# Reshaping a minibinder against a head-to-tail connector protein

The target was a head-to-tail connector complex protein, or possibly one domain of it. Its site combined an N-terminal loop, one face of a helix and an exposed strand edge.

Target sequence: MALPPLATPEQLAAWMQTDVASLPGDPALVLAVASQVVRKRARQWFTVGTTAPELCPRDGYVDPPQRPVRAIVSVTDADTGASLGWKFRRGRVYVGRYVEAVKLTYTHGYTEVPADVLGIVLGAASRALSNPDNLRQETVGSISLTYSVETLDASLSERDRDLLDAYRRGVAVVSTG

Starting 78-residue minibinder: SSSAVYLSKKYIVKAKNREDAEKQMREIAKKLYPKADEAFKKAGRPGKLYLVYEKNPEKGYYNIYLYGPEEFKDILEQ

Predicted structure:
Amino acid sequence: MALPPLATPEQLAAWMQTDVASLPGDPALVLAVASQVVRKRARQWFTVGTTAPELCPRDGYVDPPQRPVRAIVSVTDADTGASLGWKFRRGRVYVGRYVEAVKLTYTHGYTEVPADVLGIVLGAASRALSNPDNLRQETVGSISLTYSVETLDASLSERDRDLLDAYRRGVAVVSTG
Amino acid sequence: SSSAVYLSKKYIVKAKNREDAEKQMREIAKKLYPKADEAFKKAGRPGKLYLVYEKNPEKGYYNIYLYGPEEFKDILEQ
């Protein structure tokens, strides 16, 4: 499933204190790449979605990989397809100790991208647009070649990485301004 | 101002270094652009696909990502 960018060109223009039409290079691409970098590190979509992962319980519990859980659609035995009894408690799903594999179909994510995540995306995108080497493009027909995701990843500060790592571990991070 | 751009496909290539990875990215582009141009002609509008790269965690490999408009996310799965 293709995921939407975590921020819009309008938000990026506001971040950079300019008009959308004045943004250099290709803002849509830079935002998509920055969103991928942030999502990859946090292992979170940060937007609303539905997934159906197969999970192996530990002590009868499964930990949903995408957070927060919005609604559980179904819990089935991954081997038989049979519906299972379940309890949802403190972000975890209990299915009992005799279940070896579960298919958990559930909705998850945020209706609004968390402010700390949005700030990381916009910061990385703005730095990429401000660096001429990141705007280097070559074309073959309707295909543009752009030369490095690594510059966006490297531009993340230690604080940015710590915030994303907290999301990866399932610890909610509240930004106070 | 263009439509949102989505990750459509990932390639993993064996490459000695950045220059080799960029060369392989150009070869991917050369193979893709006739289909991409045809798809945009059929849609009746100009459009753009994008290739970007990064090092893979496994040494000697690179990831090459294809991005484009959502309606063209399946262009390479045909």

The binder's second strand paired with the target's backbone from Ser142 to Val149, while its first helix covered target Val140, Ile143, Leu145 and Tyr147. Its sheet lay against the target helix around Leu29 and Gln36. All structures and binding changes here were computed from predicted interfaces, and none was measured. Every substitution was made in the binder, on the current lead, initially the starting design.

## Round 1: Tyr50 to Met, Tyr65 to Arg

Carrying Met50 and Arg65, the binder was predicted to bind much more weakly than the current lead. Tyr50 had hydrogen-bonded to target Asp26 and touched Leu29 and Ser144, while third-strand Tyr65 met target Gln36. Losing both rings may have loosened that packing, but the variant could not be placed reliably.

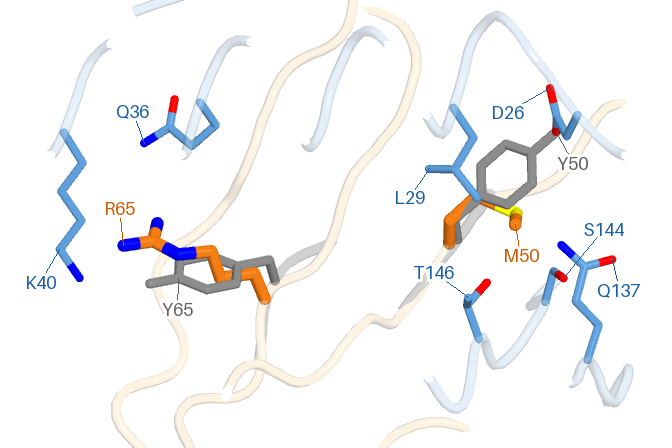
Tyr50 to Met and Tyr65 to Arg (old side chains gray, new orange) near target Asp26, Leu29 and Gln36 (blue). The close-ups each come from a single predicted structure, whose polar contacts are dashed; the text counts only contacts that most of the models share.

## Round 2: Glu22 to Trp, Leu32 to Arg, Lys48 to Ile, Tyr53 to His

This set was flagged as probably far looser, with no dependable pose. Helical Glu22 and second-strand Tyr53 had both rested on target Tyr147, loop residue Lys48 on Ser144, and helical Leu32 lightly on Ile143. Disturbed packing around target Tyr147 is one possible cause.

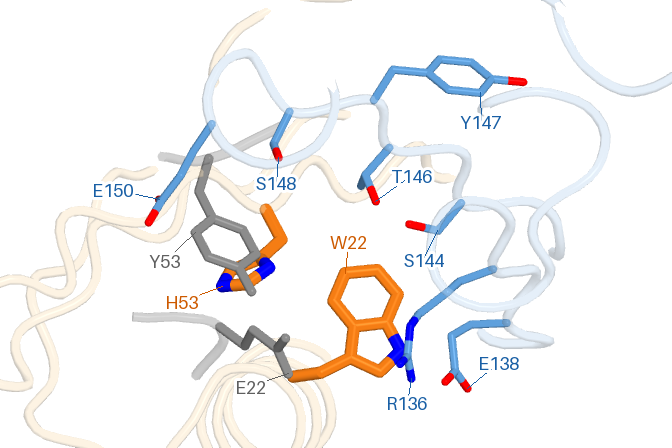
Tyr53 to His and Glu22 to Trp near target Glu138 and Tyr147.

## Round 3: Gly47 to His, Lys48 to Tyr, Lys55 to Asn

Against the current lead, this variant lost on predicted affinity. Gly47 and Lys55 had only grazed target Ser142 and Glu150, respectively. The new contacts were uncertain, though adjacent rings might have constrained the loop entering the pairing strand.

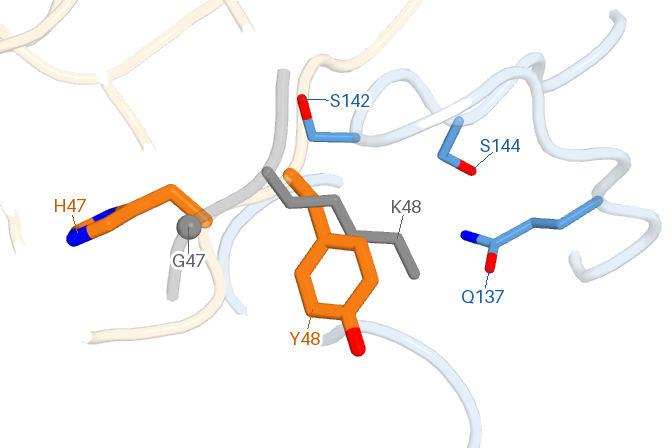
Lys48 to Tyr and Gly47 to His, overlaid on the earlier pose near target Ser142 and Ser144.

## Round 4: Lys48 to Leu, Tyr50 to Thr

With Leu48 and Thr50, the modelled interaction was much weaker and its geometry unresolved. Both original residues had contacted target Ser144. Threonine suits a strand but may have been too short to reach target Leu29.

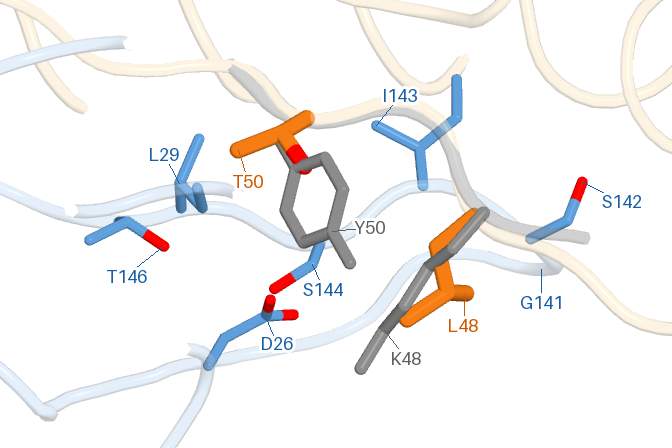
Tyr50 to Thr and Lys48 to Leu, overlaid on the earlier pose near target Leu29 and Ser144.

## Round 5: Lys48 to Arg, Tyr50 to Phe, Leu51 to Ile, Tyr65 to Phe

The prediction for these conservative substitutions was looser binding. They removed two hydroxyls, enlarged the loop's cation and moved the branch point at position 51, which had lain against target Ile143 and Leu145. Without a trustworthy pose, the cause stayed open.

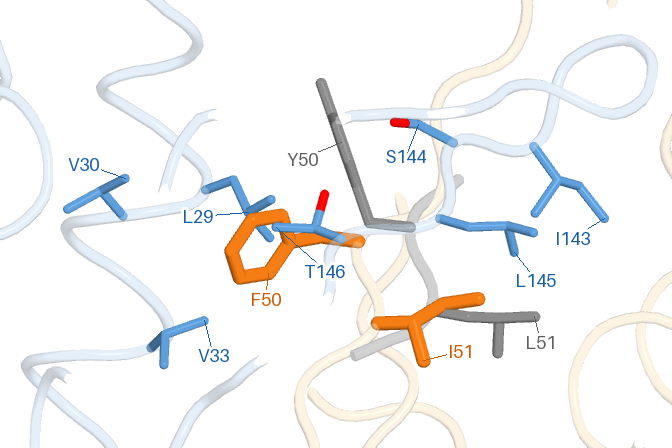
Tyr50 to Phe and Leu51 to Ile, overlaid on the earlier pose near target Leu29, Ile143 and Leu145.

## Round 6: Tyr6 to Ser, Leu32 to Ile, Tyr50 to Lys

This variant lost heavily on computed affinity and had no clear placement. First-strand Tyr6 had covered target Ala2, Leu3 and Pro4, a nonpolar patch that serine probably could not span.

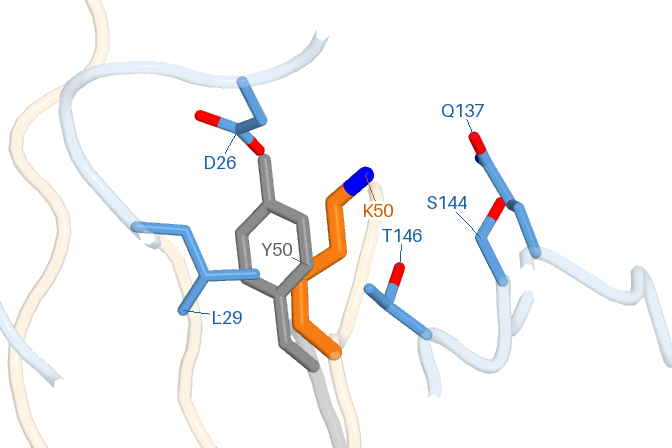
Tyr50 to Lys near target Asp26, Leu29 and Ser144.

## Round 7: Leu32 to Ile, Tyr67 to Arg

Carrying Ile32 and Arg67, the binder formed a far weaker predicted interaction. Third-strand Tyr67 had sat on target Leu29, Ala32 and Val33 and hydrogen-bonded to Gln36. A charge plausibly suited that greasy surface poorly, although arginine's position was undetermined.

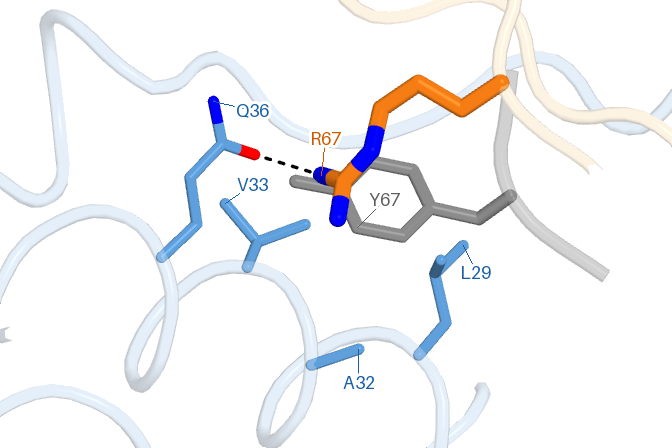
Tyr67 to Arg near target Leu29, Ala32, Val33 and Gln36.

## Round 8: Asp37 to His, Tyr50 to Lys, Tyr53 to Phe

Much looser binding was expected here, with no reliable pose. Helical Asp37 had only brushed target Ser142. Lys50 could in principle pair with target Asp26, but neither variant carrying it suggested a benefit.

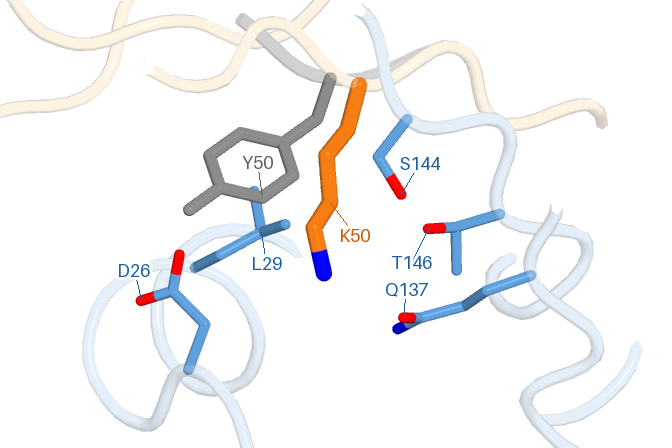
Tyr50 to Lys beside target Asp26, Leu29 and Thr146.

## Round 9: Asp37 to Glu, Tyr53 to Phe, Tyr67 to Asn

Against the current lead, this variant fell far behind on predicted affinity. Its contacts were unresolved. Glu37 kept a charge and Phe53 a ring, so I would suspect small, polar Asn67 of leaving the target helix uncovered.

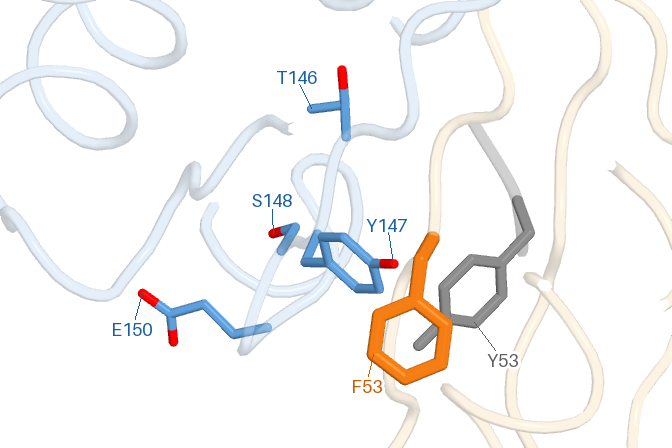
Tyr53 to Phe near target Tyr147 and Ser148.

## Round 10: Tyr33 to Thr, Leu51 to Pro, Tyr53 to Glu

With these substitutions, modelled binding was much weaker and the pose uncertain, so the starting design remained the current lead. Tyr33 and Tyr53 had covered target Gly141 and Tyr147, respectively. Leu51 had made backbone hydrogen bonds with target Ser144 and Thr146, a pairing that proline, lacking an amide hydrogen, probably disrupted.

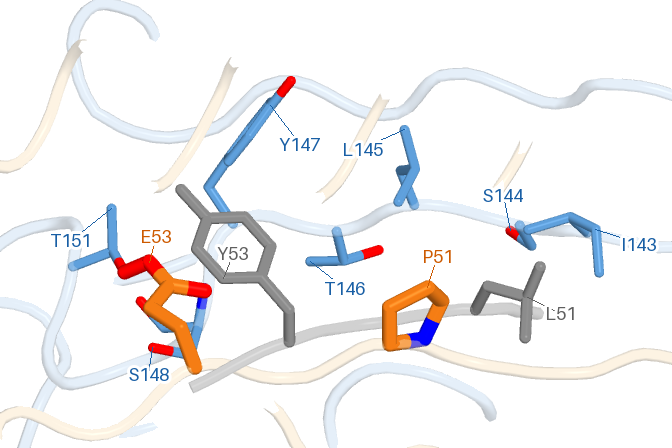
Tyr53 to Glu and Leu51 to Pro along target Ile143 to Ser148.

## Round 11: Tyr33 to Glu, Tyr50 to His, Asn63 to Asp, Ile64 to Val

This combination was predicted to be tighter and became the current lead. Where Asn63 had scarcely reached target Lys40, Asp63 formed a salt bridge, replacing the one from binder Glu54. His50 kept a ring against target Leu29 and Ser144 without the Asp26 hydrogen bond, so that bond appeared dispensable. Glu33 met target Val140 instead of Gly141, and Val64 made no steady contact.

Elsewhere, binder Arg18 and Lys48 gained hydrogen bonds to the target backbone at Val149 and Gly141. The new charge pair is an attractive explanation, but it was never tested alone.

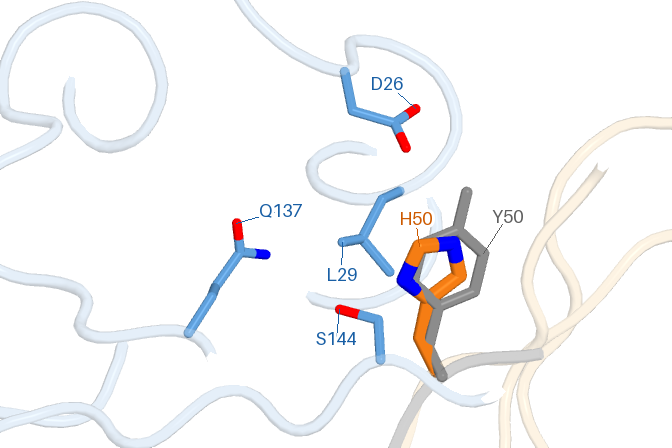
Tyr50 to His near target Asp26, Leu29 and Ser144.

## Round 12: Met25 to Leu, Asp37 to Glu, Leu49 to Phe, His50 to Tyr

Against the new lead, this variant lost badly on computed affinity. Helical Met25 had spanned target Leu145 and Tyr147, whereas leucine hardly reached Leu145. Glu37 kept a hydrogen bond to target Ser142 but lost the one to its backbone. Phe49 and Tyr50 preserved their predecessors' contacts, while binder Arg18, Lys48 and Tyr53 lost hydrogen bonds to the target backbone. Together, this suggests a poorer fit along the target strand.

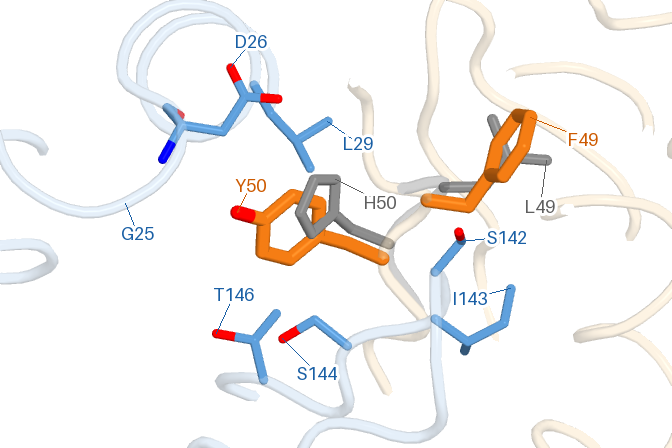
His50 to Tyr and Leu49 to Phe near target Leu29, Ile143 and Ser144.

## Round 13: Leu7 to Tyr, Glu33 to Val, Tyr53 to Phe, Asp63 to Glu

Carrying this set, the binder was predicted to bind more weakly. Tyr7 gave up leucine's packing against target Gln36. Phe53 stayed on target Tyr147 but traded a hydrogen bond to Ser148 for backbone pairing with Thr146. Val33 added contact with target Ile143 and Glu63 kept the salt bridge, making positions 7 and 53 plausible culprits. Binder Arg18 also moved near target Arg136, a possible repulsion.

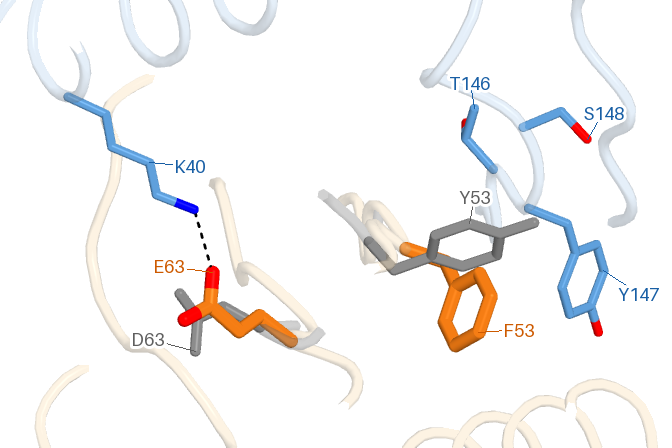
Tyr53 to Phe and Asp63 to Glu near target Lys40, Tyr147 and Ser148.

## Round 14: Ser8 to Tyr, Lys31 to Glu, Lys59 to Pro

These substitutions were modelled as tighter, and all were carried forward. Ser8 had skimmed target Gln36, and Tyr8 only brushed target Met1 and Ala2. Positions 31 and 59 had no steady contact before or after. The benefit may have been indirect: binder Leu7 gained backbone pairing with target Leu3, and binder Val52 and Lys73 settled against target Thr146 and Ala2.

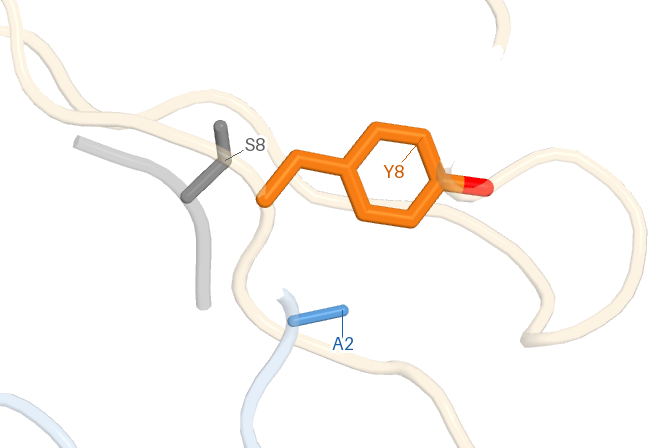
Ser8 to Tyr near target Ala2.

## Round 15: Leu7 to Val, Arg26 to Tyr

Against the current lead, this variant roughly tied on predicted affinity and was not kept. Val7 held target Leu3 but lost Gln36. Helical Tyr26 exchanged arginine's salt bridge with target Glu138 for packing against Val140, while retaining Leu145. Gains and losses may have cancelled.

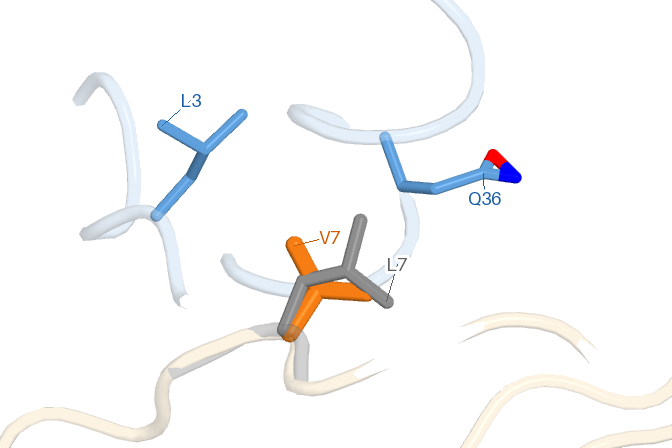
Leu7 to Val near target Leu3 and Gln36.

## Round 16: Ala29 to Phe, Lys48 to Thr, Tyr67 to Trp

With these substitutions, the computed interaction was far weaker and could not be confidently positioned. Lys48 had made only glancing contacts, but helical Ala29 had nestled among target Val140, Ile143 and Leu145. Phenylalanine probably crowded that space, and Trp67 may have done likewise at the target helix.

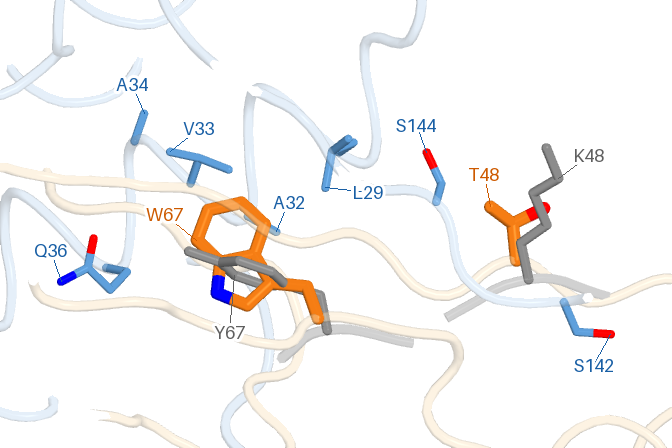
Tyr67 to Trp and Lys48 to Thr, overlaid on the earlier pose near target Leu29, Val33 and Ser144.

## Round 17: Leu7 to Glu, Glu33 to Arg

This pair was predicted to be tighter and was kept. Glu7 preserved leucine's contacts with target Leu3 and Gln36, and Arg33 stayed against target Val140, presumably through their aliphatic segments. Binder Tyr53 regained its hydrogen bond to target Ser148 and binder Lys48 met target Thr139, although the salt bridge to target Glu138 disappeared. These contacts do not clearly explain the gain.

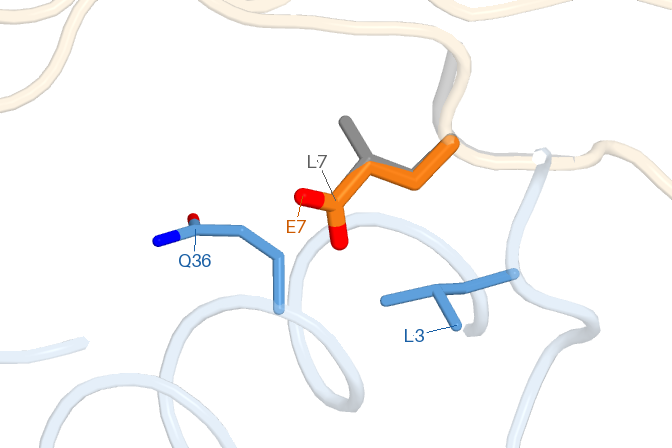
Leu7 to Glu near target Leu3 and Gln36.

## The resulting design

The round 17 design was the best overall, predicted to bind far better than the start. It carried Glu7, Tyr8, Glu31, Arg33, His50, Pro59, Asp63 and Val64.

Final sequence: SSSAVYEYKKYIVKAKNREDAEKQMREIAKELRPKADEAFKKAGRPGKLHLVYEKNPEPGYYDVYLYGPEEFKDILEQ

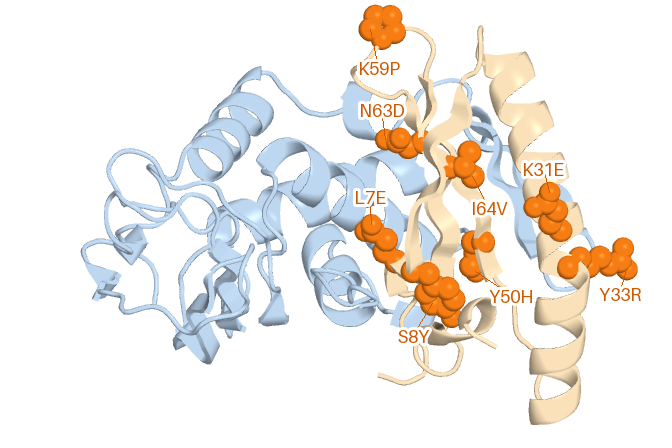
The final complex, with the target pale blue, the binder pale orange and side chains differing from the start as orange spheres.

## What this target wants

The predictions favor backbone pairing from binder positions 49 and 51 to the target's strand edge, and from position 7 to target Leu3. Over the strand's nonpolar side chains, they favor a small Ala29 and a long, flexible Met25, with Tyr53 against target Tyr147 and a short Asp37 bonding to target Ser142. Facing the target helix, they favor rings at His50, Tyr65 and Tyr67, and an acid at position 63 for target Lys40. Binder Tyr6 covers the target's N-terminal loop, while positions 7 and 33 accept long, charged side chains.

The predictions argue against proline in the pairing strand, bulk at position 29, and nonaromatic residues at 50 or 67. Because substitutions always came in groups, each of these preferences remains an inference.